# Exploring substitutions in a minibinder against a Rieske protein

The target is a Rieske (2Fe-2S) protein from Flavobacteriaceae, or possibly one domain of it.

Target sequence: MNFRFQLNLNLPEYNDLQFPGNSYATYNHGVRGVVIYNINNQQYAAFELSDPNHPPSSCSGMTVNGVIASCGCDDNEYNVITGELVDGEGEYTMQPYRVQRSGDLLEVFN

The site is made mostly of loops, and the starting design is a helical minibinder of 76 residues.

Starting sequence: MTFAELKVEILALDPSDREKLGRTLRSLRRAIRASGSNSPEARELASLYIEKLEAAYPDMPEFFERKKARLLALVA

Predicted complex (target, then binder):
């Protein structure tokens, strides 16, 4: 399914995305959420929070602490900068989304 | 977490609590890596956990067999 959404970085909820090295997770988009990481205020990484190595379920959405996404019902953990598995097991990396910044608008899409 | 503590936790696992099952697997894998993978105690814990995992995912045999195989390889 195609999706596209925008974040106004001037809003308090998205303040962390104004600072490189920070991540922000939203559970209103994607299959089970999207994490966005600010690389340098021009480039961003974004990934789907549904654990790609666990059967889809209500608990397979991942939570984010710092730069680590952790599956709610498995031992899998991922680096949200690269999408790569850092603990657990599986063949797949996190599903990436594209990010474009225009001024203070951040657009995330597949 | 020690192997003795993990054994208590694994034995108490409710297969319907998949979140607890996942946290316990993470603890078990970390403990096995820290103490070495070829001990009889590690193999016992793996076998006990696999029984709970099978009960938790009866309708997902490919997922179960993959997790079982990886855990058994860790303690081989």
């Amino acid at each position: 399914m195609n999706f596209r959404f925008q974040l106004n970085l001037n809003l308090p909820e998205y303040n962390d995305l104004q600072f490189p090295g920070n991540s922000y997770a939203t559970y209103n988009h994607g299959v089970r959420g999207v994490v966005i990481y600010n690389i340098n205020n021009q480039q961003y990484a974004a990934f789907e929070l549904s654990d790609p190595n666990h059967p889809p379920s209500s608990c397979s959405g991942m939570t984010v602490n710092g730069v680590i996404a952790s599956c709610g019902c498995d031992d899998n953990e991922y680096n949200v900068i690269t999408g790569e598995l850092v603990d657990g097991e599986g063949e797949y990396t996190m599903q990436p989304y594209r990010v474009q910044r225009s001024g203070d608008l951040l657009e995330v899409f597949n | 977490m020690t192997f003795a503590e993990l054994k208590v936790e694994i034995l108490a696992l409710d297969p319907s609590d998949r979140e607890k099952l996942g946290r316990t697997l993470r603890s078990l894998r970390r403990a096995i890596r820290a103490s070495g993978s070829n001990s009889p105690e590690a193999r016992e814990l793996a076998s006990l956990y696999i029984e709970k995992l099978e009960a938790a995912y009866p309708d997902m045999p490919e997922f179960f067999e993959r997790k079982k195989a990886r855990l058994l390889a860790l303690v081989a």

One part of the target's site comprises Asn53, His54, Pro55, Ser57 and Cys59. Another is acidic, with Asp74, Asp75, Glu77, Asp87 and Glu89. The binder meets them with helix 2, helix 4 and the loop before helix 4.

All structures and effects on binding here are computed, not measured, and reflect how a structure prediction model judges the interface. Each step changes the template, meaning the best binder so far, and is compared with it.

## Step 1: Position 18

Problem: Binder Arg18, on helix 2, only grazes target Cys59 and Cys73. What does changing arginine 18 to tyrosine do?

Solution: The variant ranks lower and is dropped. It cannot be placed reliably on the target, perhaps because a rigid aromatic ring fits poorly beside these cysteines.

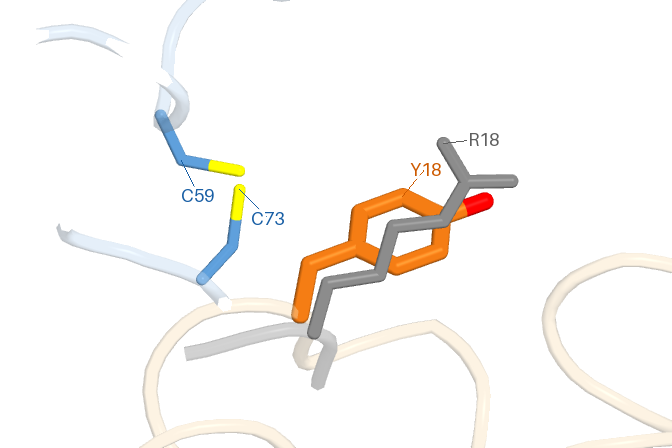
Arginine 18 to tyrosine, with the old side chain gray, the new one orange, and target Cys59 and Cys73 blue. Here and below, any dashes link polar atoms that lie close in one sampled model; only those that persist from model to model count as bonds in the text.

## Step 2: Positions 57 and 63

Problem: Tyr57, in the binder's loop, hydrogen-bonds to and rests against target His54. Phe63, on helix 4, contacts target His54 and Pro55. What follows from changing tyrosine 57 to asparagine and phenylalanine 63 to valine?

Solution: Predicted binding is much weaker, and no trustworthy complex emerges. The smaller side chains probably leave the target's two rings poorly covered.

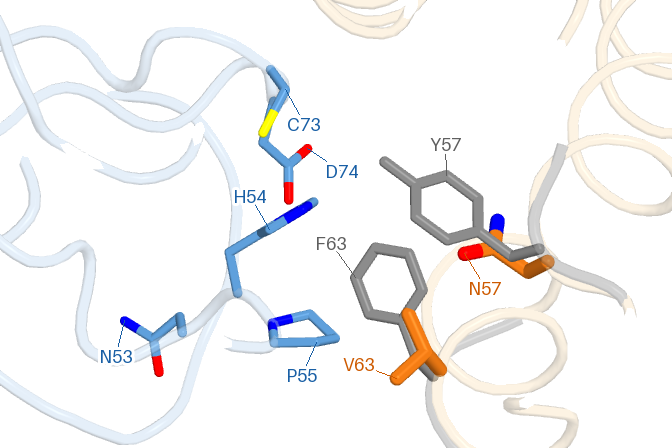
Tyrosine 57 to asparagine and phenylalanine 63 to valine, overlaid on the earlier pose near target His54 and Pro55.

## Step 3: Positions 25 and 26

Problem: On helix 2, Leu25 and Arg26 both touch target Asp75. Arg26 also forms a salt bridge with target Glu77 and a hydrogen bond to the Asp74 backbone. What if we change leucine 25 to phenylalanine and arginine 26 to aspartate?

Solution: Computed binding goes down sharply, leaving the binder's placement uncertain. A carboxylate is likely repelled by these acids, though the bulkier ring may contribute.

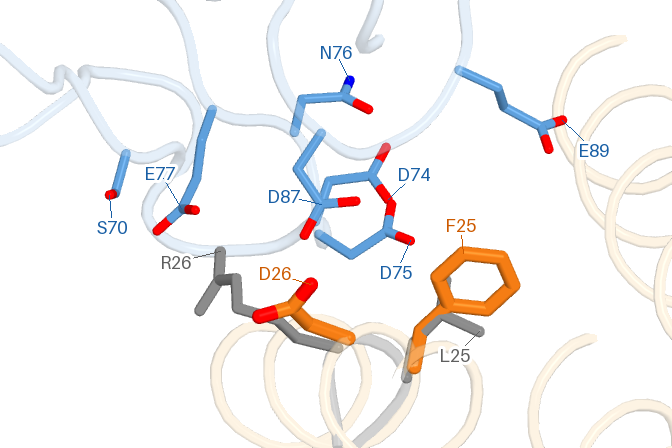
Leucine 25 to phenylalanine and arginine 26 to aspartate, overlaid on the earlier pose near target Asp74, Asp75 and Glu77.

## Step 4: Positions 18 and 66

Problem: Binder Arg18 brushes target Cys59 and Cys73, while Arg66, on helix 4, hydrogen-bonds to the backbone of target Asn53. How does changing arginine 18 to methionine and arginine 66 to serine fare?

Solution: The pair is predicted to be deleterious. Without a dependable pose, the contacts offer no explanation, and neither substitution can be singled out.

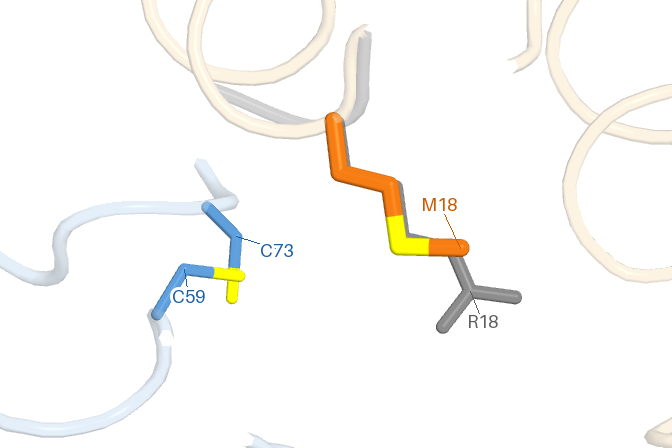
Arginine 18 to methionine beside target Cys59 and Cys73.

## Step 5: Positions 57 and 63

Problem: Binder Tyr57 and Phe63 together cover target His54 and Pro55, with a hydrogen bond from the tyrosine to the histidine. What about tyrosine 57 to phenylalanine with phenylalanine 63 to methionine?

Solution: This design ranks far lower and has no convincing docked position. Hydrophobicity alone seems insufficient here, so the lost hydroxyl, the lost ring or both may matter.

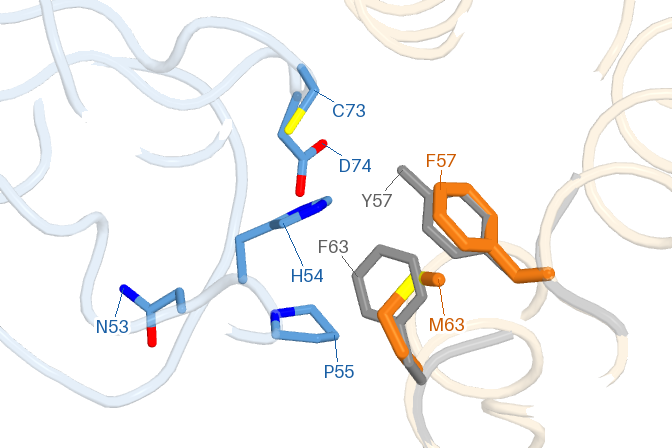
Tyrosine 57 to phenylalanine and phenylalanine 63 to methionine, overlaid on the earlier pose near target His54 and Pro55.

## Step 6: Positions 18 and 29

Problem: Binder Arg18 skims the target's cysteines. Further along helix 2, Arg29 forms a salt bridge with target Asp75 and a hydrogen bond to the Gly88 backbone. What comes of changing arginine 18 to glutamine and arginine 29 to glutamine?

Solution: The pair is expected to reduce affinity greatly, and the complex becomes uncertain. Neutral glutamine cannot keep the salt bridge, a plausible cause that this step does not isolate.

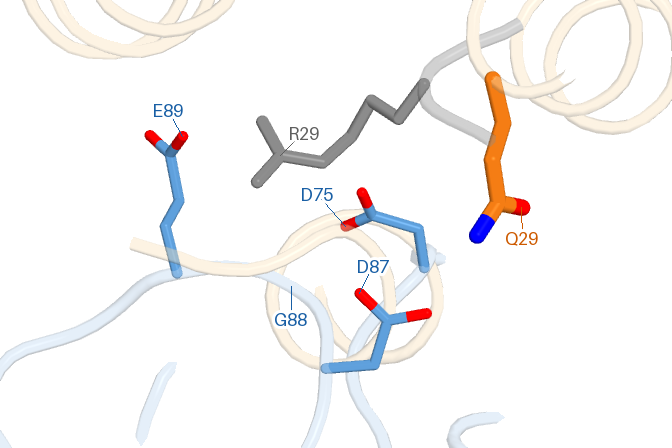
Arginine 29 to glutamine, overlaid on the earlier pose near target Asp75, Asp87, Gly88 and Glu89.

## Step 7: Positions 60 and 66

Problem: Met60, in the binder's loop, lies against target Pro55, and binder Arg66 hydrogen-bonds to the backbone of target Asn53. What happens on changing methionine 60 to histidine and arginine 66 to methionine?

Solution: Computed binding goes up, and both substitutions enter the template. His60 keeps the proline contact, while Met66 gives up the hydrogen bond and leans on target Glu89. Better packing at either position could account for the gain.

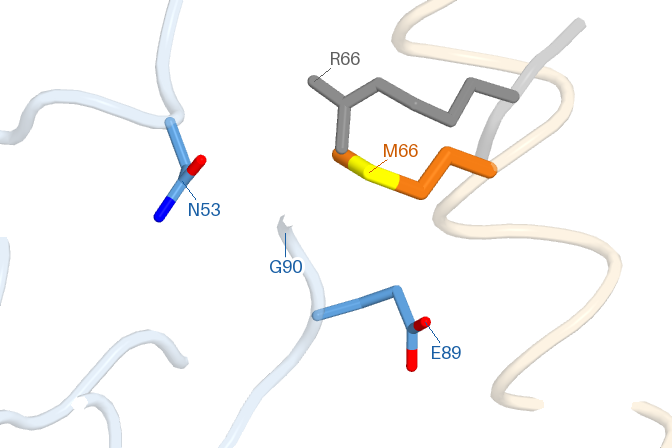
Arginine 66 to methionine with target Asn53, Glu89 and Gly90.

## Step 8: Position 66

Problem: Binder Met66 now rests on target Glu89. What is the effect of changing methionine 66 to threonine?

Solution: The substitution is predicted to be strongly deleterious, with no reliable pose. Short, beta-branched threonine probably lacks the reach of methionine and suits a helix less well.

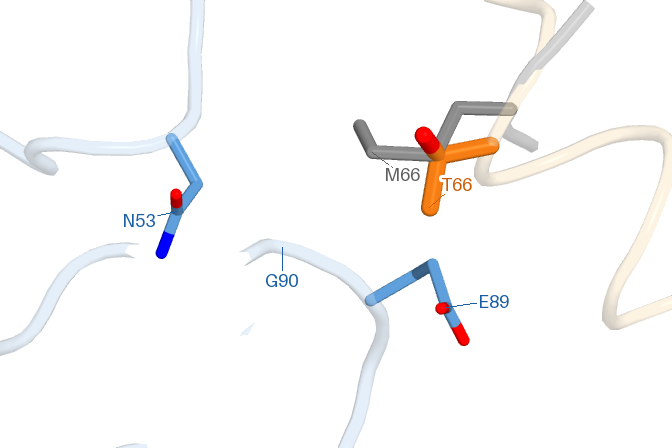
Methionine 66 to threonine, overlaid on the earlier pose near target Asn53, Glu89 and Gly90.

## Step 9: Position 18

Problem: Binder Arg18 still makes only glancing contact with target Cys59 and Cys73. How does the charge reversal of arginine 18 to glutamate turn out?

Solution: Predicted binding is stronger, and this becomes the template. Glu18 hydrogen-bonds to target His54 and Ser57 and sits against Cys59. Its carboxylate can accept hydrogen bonds, which seems to suit this polar spot outside the acidic cluster.

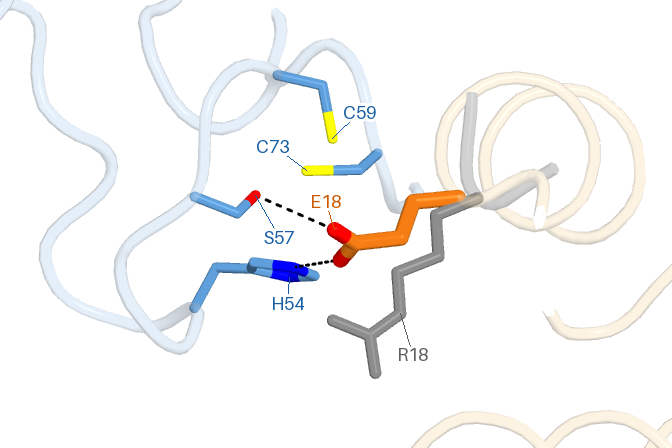
Arginine 18 to glutamate with target His54, Ser57, Cys59 and Cys73.

## Step 10: Positions 33 and 67

Problem: Arg33, on helix 2, pairs with target Asp87. Lys67, on helix 4, forms salt bridges with target Asp74, Asp75 and Glu89 and a hydrogen bond with Asn76. What if we change arginine 33 to asparagine and lysine 67 to glutamate?

Solution: The variant ranks far lower and cannot be docked with confidence. The likely reason is that both positions lose their salt bridges while a new negative charge lands among acids.

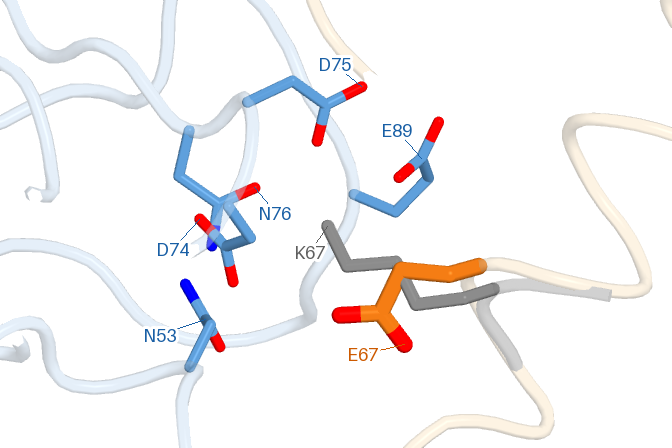
Lysine 67 to glutamate, overlaid on the earlier pose near target Asp74, Asp75, Asn76 and Glu89.

## Step 11: Positions 25 and 63

Problem: Binder Leu25 touches target Asp75, and binder Phe63 covers target His54 and Pro55. What results from leucine 25 to phenylalanine with phenylalanine 63 to isoleucine?

Solution: Computed binding falls steeply, and no credible pose remains. Crowding at 25 or loss of the ring at 63 could be responsible. Steps 2, 3 and 5 include similar changes, but none isolates them.

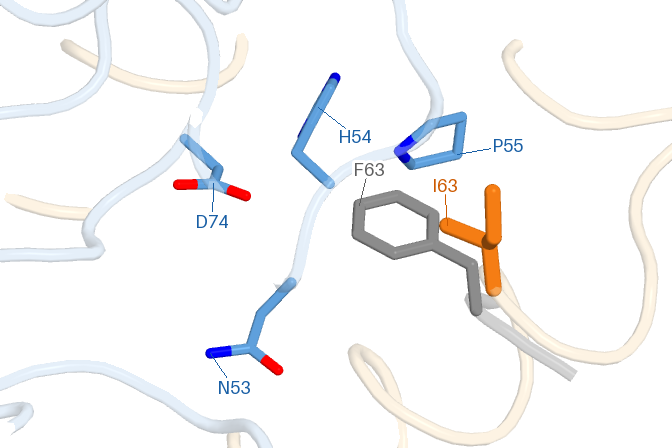
Phenylalanine 63 to isoleucine, overlaid on the earlier pose near target His54, Pro55 and Asp74.

## Step 12: Positions 18 and 57

Problem: Binder Glu18 hydrogen-bonds to target His54 and Ser57, and binder Tyr57 bonds to the same histidine. How does the design respond to glutamate 18 to arginine with tyrosine 57 to methionine?

Solution: Predicted binding is weaker. Arg18 reaches target His54 and Cys59 but misses Ser57, while Met57 touches target Pro55 instead of His54. Lost hydrogen bonds may explain this, in line with step 9.

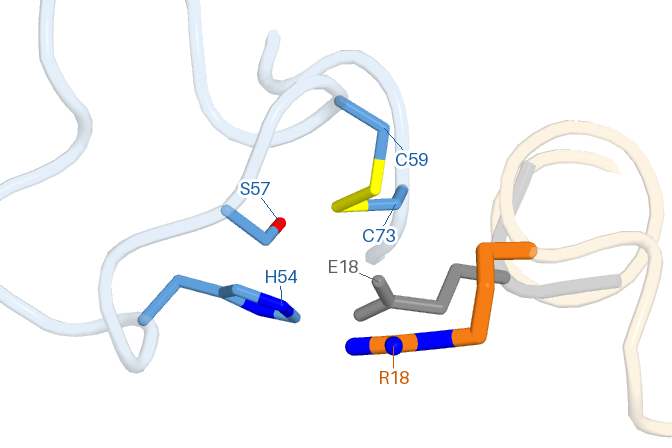
Glutamate 18 to arginine with target His54, Ser57, Cys59 and Cys73.

## Step 13: Position 57

Problem: Binder Tyr57 gives target His54 both a ring surface and a hydrogen bond. What does tyrosine 57 to serine do alone?

Solution: It is expected to reduce affinity, so tyrosine stays. Ser57 makes no lasting target contact, presumably because it is too short. A new contact between binder Phe63 and target Asp74 apparently does not compensate.

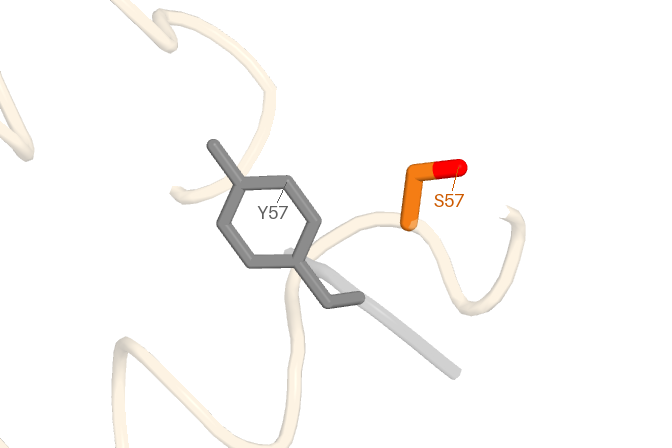
Tyrosine 57 to serine, with the old binder overlaid on the new pose and no target residue near enough to draw.

## Step 14: Position 63

Problem: Binder Phe63 lies against target His54 and Pro55. What follows from changing phenylalanine 63 to tyrosine?

Solution: The design ranks higher and becomes the template. Tyr63 keeps both ring contacts and adds a hydrogen bond to target Asp74. That addition appears to outweigh the loss of the bond between binder Glu18 and target His54.

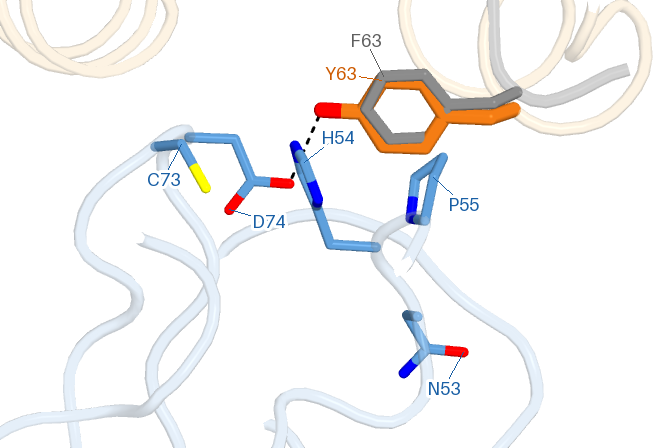
Phenylalanine 63 to tyrosine with target His54, Pro55 and Asp74.

## Step 15: Position 21

Problem: Leu21, on helix 2, has no persistent contact with the target. What happens with leucine 21 to isoleucine?

Solution: The substitution is predicted to be roughly neutral, and the template keeps leucine. Ile21 does not engage the target either, which probably explains the lack of effect.

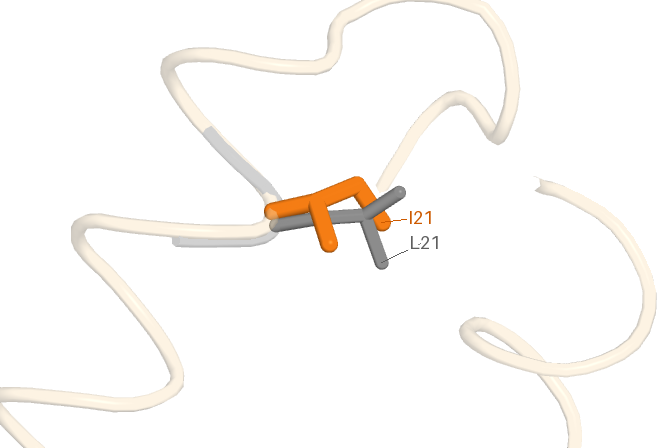
Leucine 21 to isoleucine, with no target residue near enough to draw.

## Step 16: Positions 22 and 70

Problem: Gly22, on helix 2, lightly brushes target Cys73 and Asp74. Arg70, on helix 4, forms salt bridges with target Asp87 and Glu89. How does glycine 22 to phenylalanine with arginine 70 to lysine fare?

Solution: Predicted binding is far weaker, and the pose is in doubt. Lysine preserves the charge, so the likelier cause is a large ring where only glycine may fit, though the two effects are not separated.

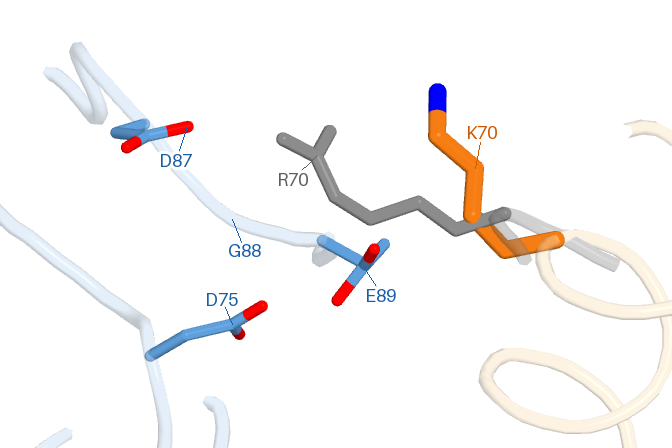
Arginine 70 to lysine with target Asp75, Asp87, Gly88 and Glu89.

## Step 17: Position 18

Problem: Binder Glu18 hydrogen-bonds to target Ser57 and touches Cys59. What does changing glutamate 18 to aspartate do?

Solution: Computed binding goes down, and glutamate is retained. Asp18 keeps the same partners, so the contacts do not explain the drop. The shorter side chain may reach them with poorer geometry.

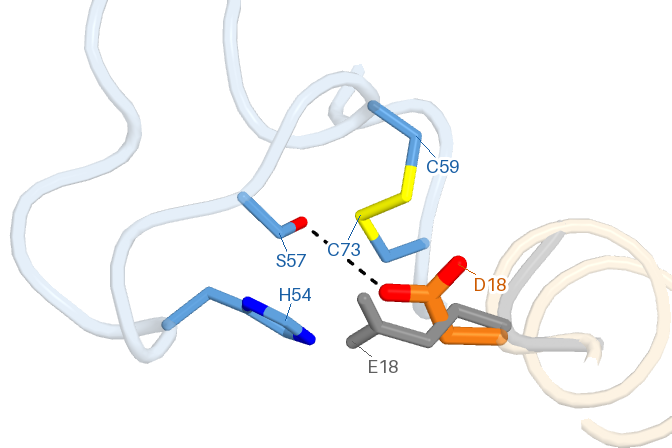
Glutamate 18 to aspartate with target His54, Ser57, Cys59 and Cys73.

## Step 18: Positions 50 and 70

Problem: Ile50, on helix 3, makes no sustained target contact, while binder Arg70 pairs with target Asp87 and Glu89. What comes of changing isoleucine 50 to leucine and arginine 70 to glycine?

Solution: The pair is predicted to be beneficial and joins the template. Leu50 stays off the interface, and Gly70 only grazes target Glu89. Since position 70 loses its salt bridges, these contacts do not explain the gain, and neither substitution can take the credit alone.

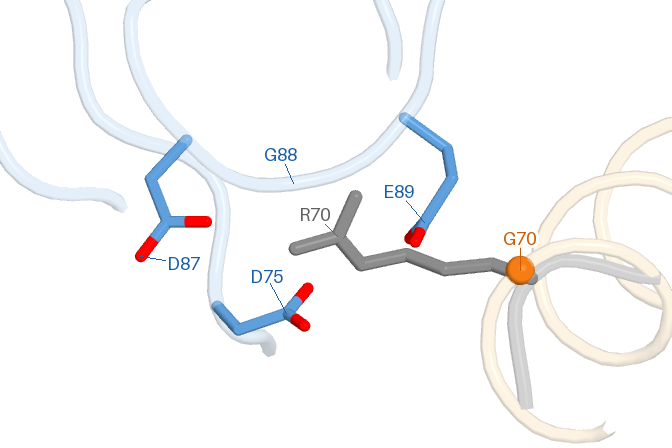
Arginine 70 to glycine with target Asp75, Asp87, Gly88 and Glu89.

## Step 19: Positions 19 and 70

Problem: Glu19, on helix 2, rests against target Cys59, and binder Gly70 just reaches target Glu89. What if we change glutamate 19 to isoleucine and glycine 70 to leucine?

Solution: The variant ranks far lower and is set aside. Ile19 still touches target Cys59, and Leu70 lies against target Glu89. Binder Glu18 and Tyr63 gain hydrogen bonds to target His54, and packing against target Asp74 passes from binder Lys67 to Tyr63. These contacts give no clear reason for so large a loss.

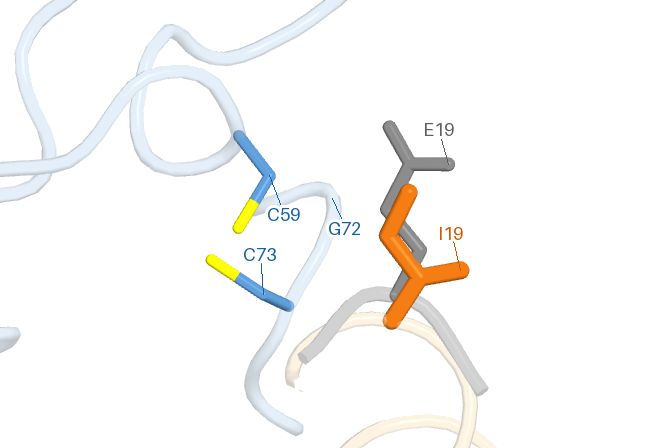
Glutamate 19 to isoleucine with target Cys59, Gly72 and Cys73.

## The resulting design

The best design is the template from step 18, which ranks far higher than the start and has a confidently predicted interface. It carries arginine 18 to glutamate, isoleucine 50 to leucine, methionine 60 to histidine, phenylalanine 63 to tyrosine, arginine 66 to methionine and arginine 70 to glycine.

Final sequence: MTFAELKVEILALDPSDEEKLGRTLRSLRRAIRASGSNSPEARELASLYLEKLEAAYPDHPEYFEMKKAGLLALVA

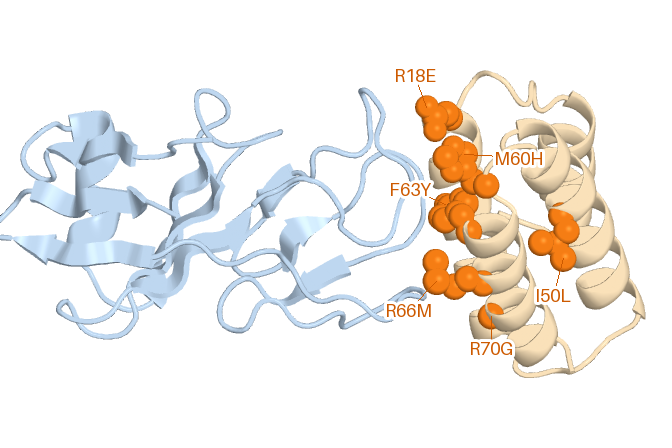
The whole final complex, with the target pale blue, the binder pale orange and side chains that differ from the start as orange spheres.

## What does this target want from a binder?

The predictions favor positive charge facing the target's acids. Binder Arg26 pairs with target Glu77, Arg29 with target Asp75, Asp87 and Glu89, Arg33 with target Asp87, and Lys67 with target Asp74, Asp75 and Glu89. Designs that neutralize or reverse these charges rank far lower, although each involves two substitutions. Not every salt bridge is needed, since the best design does without Arg70.

Around target His54 and Pro55, the predictions favor rings, especially binder tyrosines at 57 and 63, which combine packing with a hydrogen bond. At binder position 18, glutamate reaches target Ser57 and Cys59 and is preferred to arginine or the shorter aspartate. At 66, long, flexible methionine lies along target Glu89 and Gly90 and does much better than threonine. Binder His60, Leu50 and Gly70 belong to favorable pairs, but their individual value is unknown.

The predictions argue against tyrosine at binder position 18, serine at 57 and threonine at 66. With less certainty, because the evidence comes from pairs, they also discourage nonaromatic residues at 63, phenylalanine at 22 or 25, and isoleucine at 19 together with leucine at 70.